# A nanobody against an Acinetobacter DUF551 protein

The target was a DUF551 domain-containing protein from Acinetobacter.

Target sequence: MDIQRIKELALANGFKLKEQVSGNMDLNAYVYDFANAIEREVKAQAVPEWISVEDNLPEFDVPVLATNMKFKEGKFWWVFERCDSDDGWVWSRFGSCLNEAYCDDYEITHWMPLPNAPQEPAND

Starting nanobody, numbered sequentially along the chain: QVQLQESGGGLVQPGGSLRLSCAASGRIFNIIPMSWFRQAPGKEREFVAVASWRGGHTFYADSVQGRFTVSRDDAKNTVYLQMNSLKPEDTAVYYCAIAQRDEGGKRENYWGQGTQVTVSA

A model of the two together, with the target as the first chain:
Amino acid sequence: MDIQRIKELALANGFKLKEQVSGNMDLNAYVYDFANAIEREVKAQAVPEWISVEDNLPEFDVPVLATNMKFKEGKFWWVFERCDSDDGWVWSRFGSCLNEAYCDDYEITHWMPLPNAPQEPAND
Amino acid sequence: QVQLQESGGGLVQPGGSLRLSCAASGRIFNIIPMSWFRQAPGKEREFVAVASWRGGHTFYADSVQGRFTVSRDDAKNTVYLQMNSLKPEDTAVYYCAIAQRDEGGKRENYWGQGTQVTVSA
């Protein structure tokens, strides 16, 4: 989380800018130190988990990481989507549902949400 | 309902570049995937690339990974395909495809007419 965002959140939650030794108005340094410590703690505790299709299914059209733990050639992971079909729905490789020739019905046992794609830095 | 207009195809030498565009117009609600497919003579239509509507995700066929870049401009309902380091085996008709869901939640798929890309000396 960058310094500007920390400042925005702190001000929204009752913190005040104070005159610093530099003469600039800013949050006290310990506010930034605390925010960074909290962020590190939260990130260290986050662990993505596979979701069984028996427990929950993703929304249609959403790309998810999915796998079949039972393939005899070993485990695989790929990006899939749930696609509507005449008889309900199928798992298909993401994007392939647009072309009926690629709408294969895969046996998927587990899935998880994709993280957001890496974002290129804004031009400074 | 929804019309797709591809542009940007043409004849190019091996190693060259082309940028394809596909603009969607008509009755547009929320376009979900925006994709490119291609079909070479005597072959089945194959997936090339897709840009997801959320999360910034893009995916590519193995044959084009690292050479092609798909992007979308949702304000213009337009998808682009930047094709670099083109090879003769990239010669094909390139099709734009999109999907959206109507007010009743039904997924509707739309295809463009295609634009020819020819890579030859």

All structures and outcomes were computed, and none was confirmed by experiment.

## CDR2 and the interface arginines

The first step made Ser52His in the binder's CDR2, and the variant was predicted to bind about as well as the starting design. Serine had rested against target Phe94. The histidine variant could not be placed reliably, so contacts did not explain the tie. The starting design remained the running best.

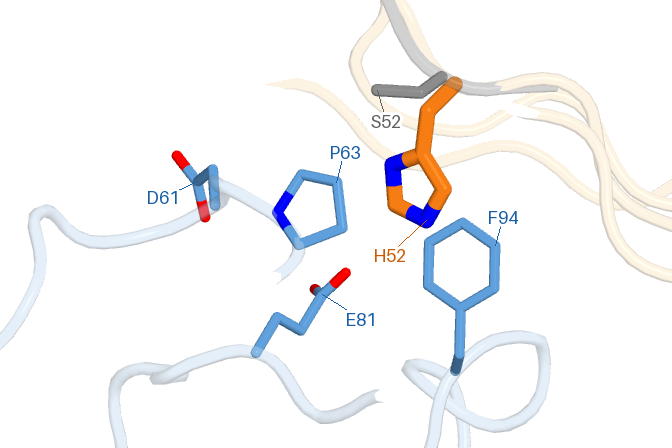
Ser52His, with the old side chain in gray, the new one in orange, and target Asp61, Pro63, Glu81 and Phe94 in blue. Only one of the repeated predictions is pictured each time, with dashes for its possible hydrogen bonds; only those that persist from model to model count as bonds in the text.

Ser52Leu, paired with Arg101Phe in CDR3, gave a poorer predicted binder than the running best. Leucine put more bulk beside target Phe94, while phenylalanine removed the charge that had formed salt bridges with target Asp61 and Asp84. Either substitution could have been responsible.

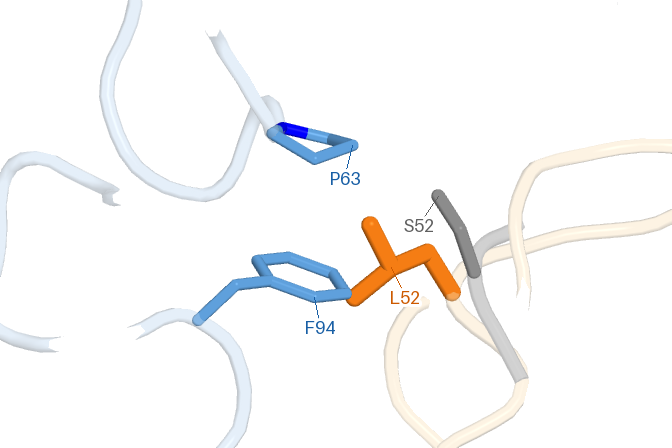
Ser52Leu, overlaid on the earlier pose, with target Pro63 and Phe94.

The model suggested that Arg107Tyr, in CDR3, lowered affinity. Arginine had lain against target Cys97 and formed salt bridges with target Asp61 and Glu81. A neutral aromatic ring was probably a poor replacement for a cation among these carboxylates.

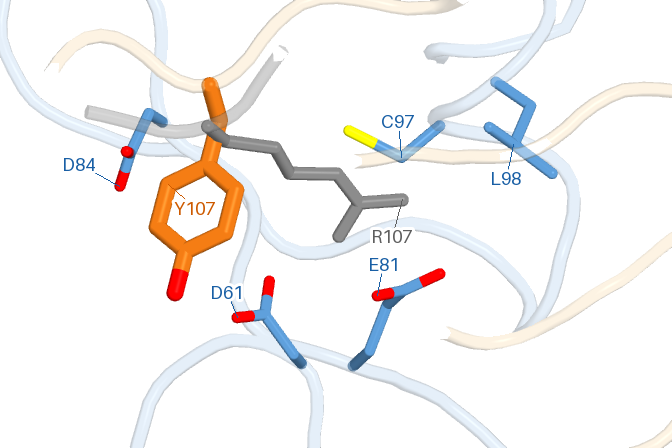
Arg107Tyr, overlaid on the earlier pose, with target Asp61, Glu81 and Cys97.

A variant combining Arg54Ser in CDR2 with Ile98Pro in CDR3 was predicted to be the weaker binder. Arg54 had paired with target Glu59 and touched target Val62, whereas binder Ile98 had only grazed target Leu98. Loss of the salt bridge and proline's constraint on the backbone were both plausible causes.

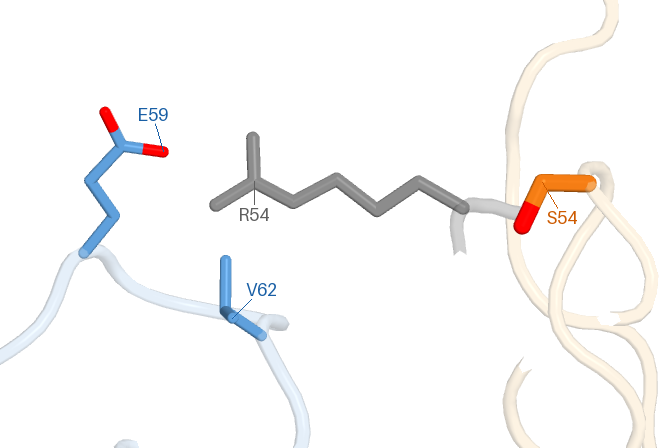
Arg54Ser, overlaid on the earlier pose, with target Glu59 and Val62.

## Around target Leu98

Asn109Asp, in CDR3, was expected to bind less well than the running best. Asparagine had packed against target Leu98. Aspartate has nearly the same shape, which suggested that the cost lay in bringing negative charge beside a hydrophobic residue on an acidic target.

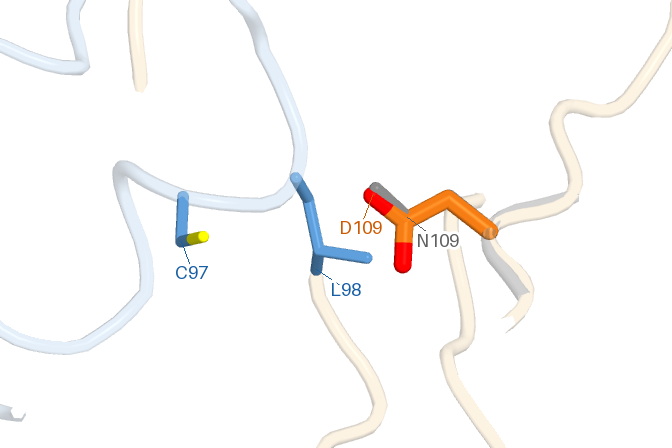
Asn109Asp, overlaid on the earlier pose, with target Cys97 and Leu98.

Modelled affinity rose with Ala97Ile, at the base of CDR3, and this variant became the running best. The local contact did not explain the gain, since alanine had packed against target Leu98 and isoleucine merely brushed it. The benefit may have come from shifts elsewhere: binder Pro33 met target Phe94, binder Ser52 met target Pro63, and binder Arg107 gained a hydrogen bond to the backbone of target Cys97. Framework residues Phe37 and Trp111 lost contact with target Asn99.

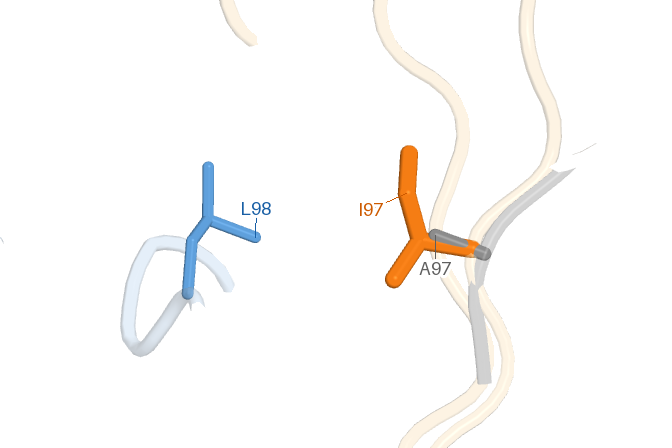
Ala97Ile beside target Leu98.

## The CDR2 face and the acidic patch

Built from the new running best, the CDR2 variant Phe59Asp was predicted to be far weaker. The phenyl ring had covered target Pro63, Val79 and Phe94. A carboxylate is costly to strip of water, and this nonpolar surface presumably offered nothing in return.

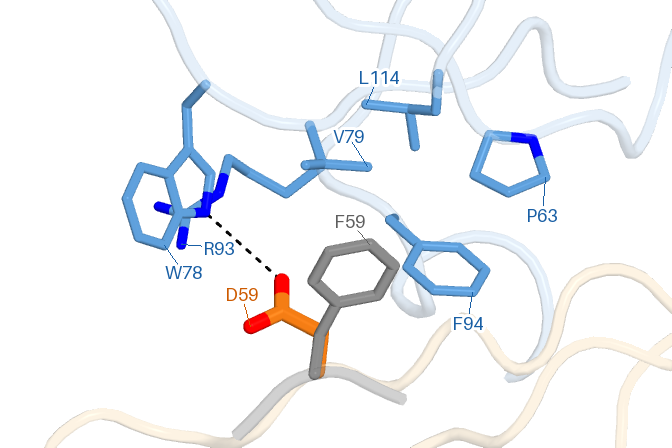
Phe59Asp with target Pro63, Trp78, Val79 and Phe94.

Arg101Leu gave a much poorer predicted binder. In the running best, arginine lay against target Phe60 and bridged to target Asp61 and Asp84. Leucine could supply nonpolar contact but no ion pairing, which pointed to the charged group as the important feature.

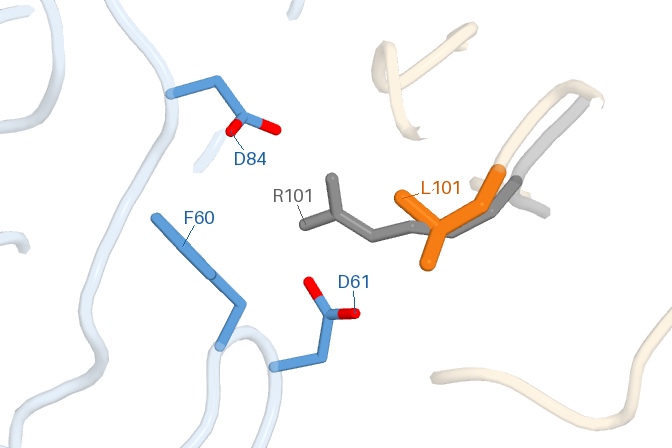
Arg101Leu, overlaid on the earlier pose, with target Phe60, Asp61 and Asp84.

The model suggested that Arg54Ser with His57Tyr, both in CDR2, left affinity far lower. Arg54 had paired with target Glu59, while His57 had touched target Pro63 and Leu114 and hydrogen-bonded to the backbone of target Pro115. Serine lacked the charge, and tyrosine may not have fitted the histidine's site, but the step could not separate these effects.

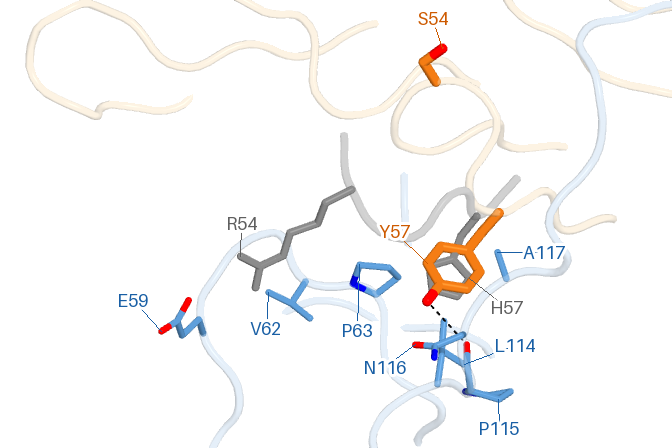
Arg54Ser and His57Tyr with target Glu59, Pro63, Leu114 and Pro115.

The Gly55Ser variant, also in CDR2, was computed to be much the weaker binder. Glycine had made a backbone-to-backbone hydrogen bond with target Ala117. A side chain may have disturbed the loop in this particular design, but without a dependable model of the complex the cause stayed open.

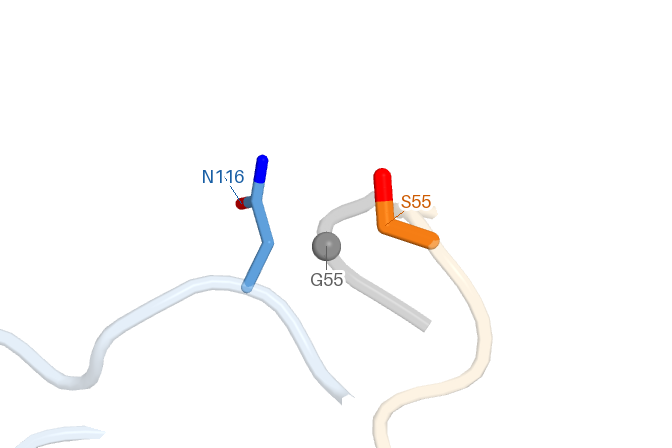
Gly55Ser, overlaid on the earlier pose, with target Asn116.

Arg101Tyr was expected to bind far less well than the running best. Tyrosine might in principle have stacked on target Phe60 or donated a hydrogen bond, but it could not replace the salt bridges to target Asp61 and Asp84. As with leucine, lost charge was the simplest reading.

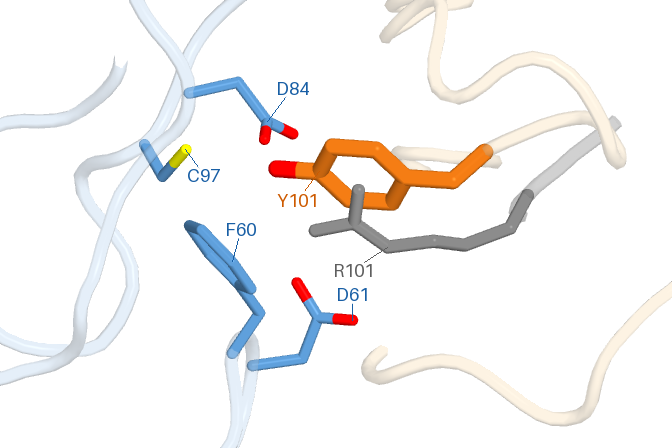
Arg101Tyr, overlaid on the earlier pose, with target Phe60, Asp61 and Asp84.

Modelled affinity fell with Arg54Tyr. This step changed the position on its own and removed the salt bridge to target Glu59. The penalty was smaller than for tyrosine at binder position 101, suggesting a useful but less critical charge.

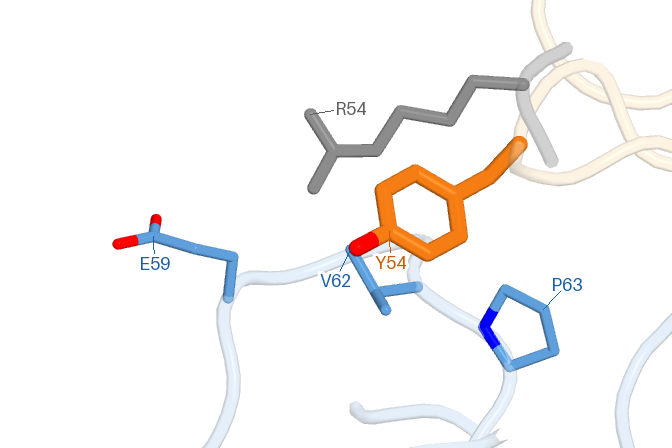
Arg54Tyr with target Glu59, Val62 and Pro63.

## CDR1 and the CDR2 turn

The Pro33Phe variant, altered in CDR1, was predicted to be the stronger binder and became the running best, with Ile97 retained. Proline had touched target Phe94, and the larger ring reached target Gly95 as well, probably covering that loop more fully. Binder Phe59 also gained contact with target Leu114. In exchange, binder Phe47 and Ser52 drew away from target Gly95 and Pro63, respectively, and binder Trp53 lost a hydrogen bond to the backbone of target Asp61.

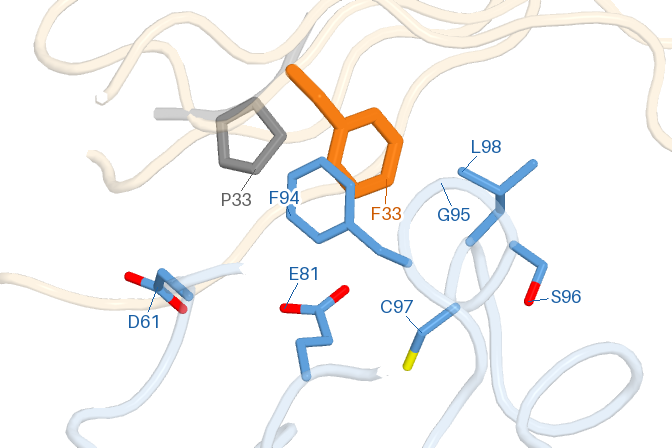
Pro33Phe with target Phe94, Gly95 and Leu98.

Gly56Arg, in CDR2, gave a far poorer predicted binder. Glycine had made only glancing contact with target Ala117, so lost contacts did not account for the drop. The turn may have needed glycine's flexibility or lacked room for a long side chain.

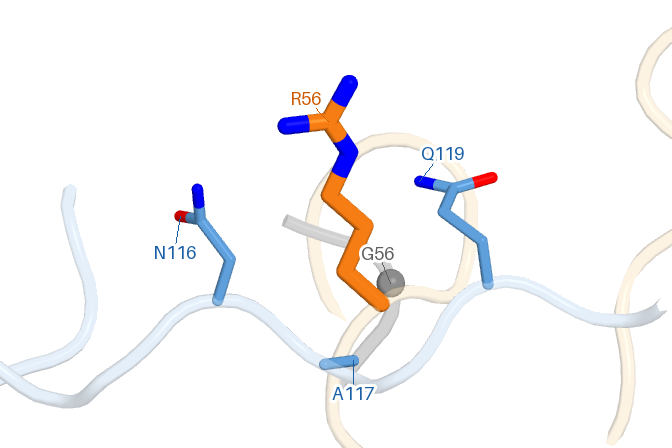
Gly56Arg, overlaid on the earlier pose, with target Asn116, Ala117 and Gln119.

The model suggested that Gly55Thr with Asn109Ser raised affinity, and both were carried forward. By now Gly55 only skimmed target Ala117, whereas threonine packed against target Val62 and Pro63. Ser109 kept the contact with target Leu98 and added a hydrogen bond to its backbone. Elsewhere, binder Arg54 gained a salt bridge to target Asp61, and binder His57 settled against target Pro63. Neither substitution could be credited alone, but the earlier Gly55Ser result evidently did not mean that only glycine could fit.

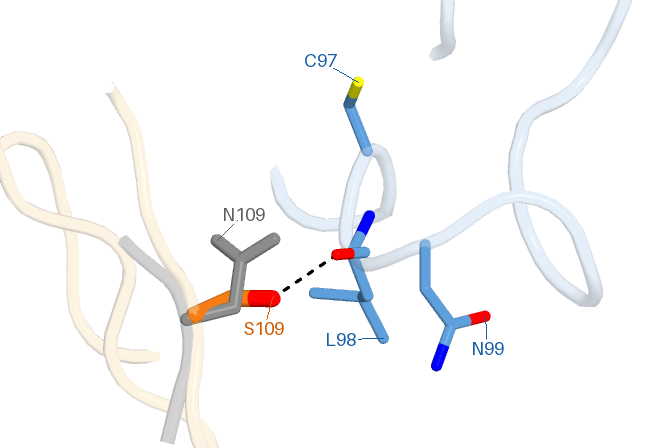
Asn109Ser with target Cys97, Leu98 and Asn99.

## Around target Asp61 and Val79

A variant carrying Ile32Tyr in CDR1 and Arg107Tyr was predicted to be far weaker. Ile32 had rested on target Asp61. Arg107 had paired with target Asp61 and Glu81, touched target Cys83 and hydrogen-bonded to the backbone of target Cys97. Arg107Tyr had already been unfavorable alone and probably contributed again, while the effect of Ile32Tyr remained unknown.

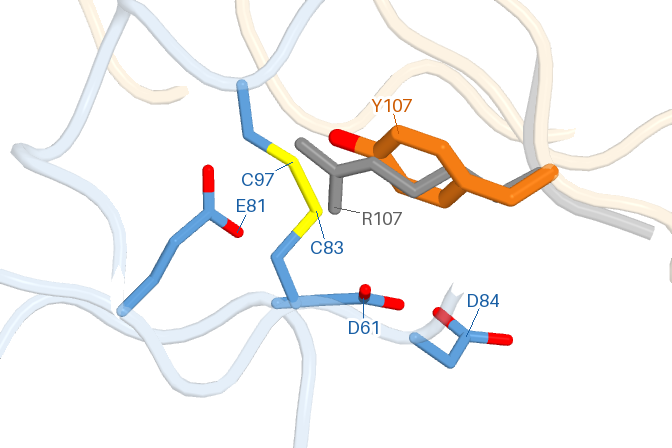
Arg107Tyr, overlaid on the earlier pose, with target Asp61, Glu81, Cys83 and Cys97.

Phe59Val with the reversion Ile97Ala gave a better predicted binder, and both were kept. Phenylalanine had contacted target Pro63, Val79, Phe94 and Leu114; the smaller valine lay against Trp78 and Val79 on a target strand. Unlike aspartate, it preserved the nonpolar character of the site. Binder Ala97 packed against target Leu98, as isoleucine had in the running best. Binder Arg54 added packing against target Asp61, and binder Thr55 lost touch with target Val62. The gain could not be assigned to either substitution.

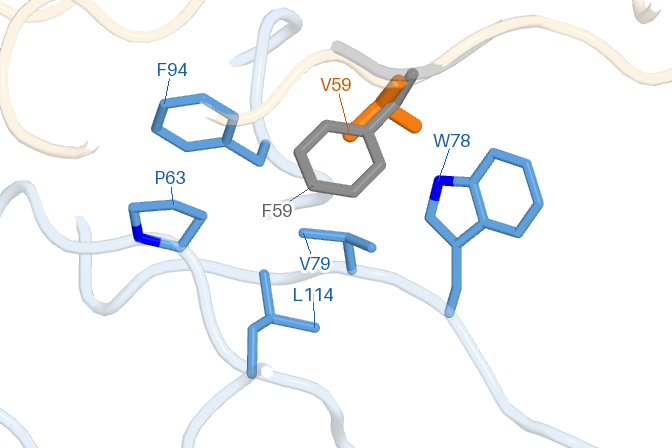
Phe59Val with target Pro63, Trp78, Val79, Phe94 and Leu114.

## The whole interface

The best design overall carried Pro33Phe, Gly55Thr, Phe59Val and Asn109Ser. It was predicted to bind far better than the starting nanobody, and its interface was modelled with confidence.

Final sequence: QVQLQESGGGLVQPGGSLRLSCAASGRIFNIIFMSWFRQAPGKEREFVAVASWRTGHTVYADSVQGRFTVSRDDAKNTVYLQMNSLKPEDTAVYYCAIAQRDEGGKRESYWGQGTQVTVSA

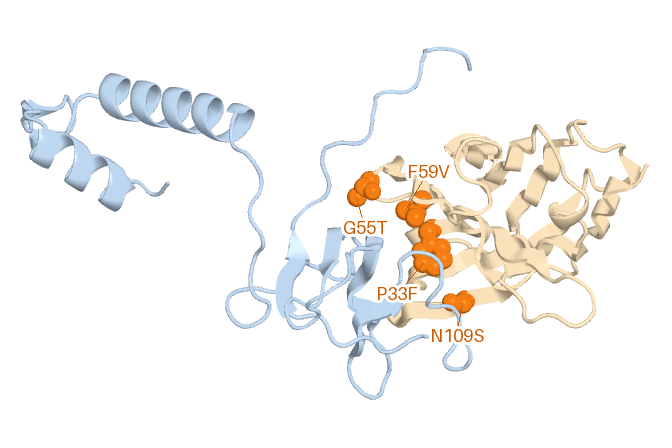
The final complex, with the target in pale blue, the binder in pale orange and the side chains that differ from the start as orange spheres.

The predictions favored positive charge facing the target's acidic residues. In the final design, binder Arg101 paired with target Asp61 and Asp84, binder Arg107 with target Asp61 and Glu81, and binder Arg54 with target Asp61. Every variant lacking one of these arginines fared worse.

They also favored nonpolar cover for the target loop from Phe94 to Leu98, supplied by an aromatic ring at binder position 33 alongside the unvaried Phe37, Phe47, Val50 and Trp111. Beside target Leu98, binder position 97 accommodated alanine or isoleucine, depending on context, and position 109 a small, neutral polar residue. Binder position 59 suited a hydrophobic side chain against target Val79, while binder Thr55 and His57 covered target Pro63.

The predictions argued against aspartate at binder positions 59 and 109, arginine at 56, serine at 55 in the setting tested, and any of the tested exchanges of a salt-bridging arginine for a neutral side chain.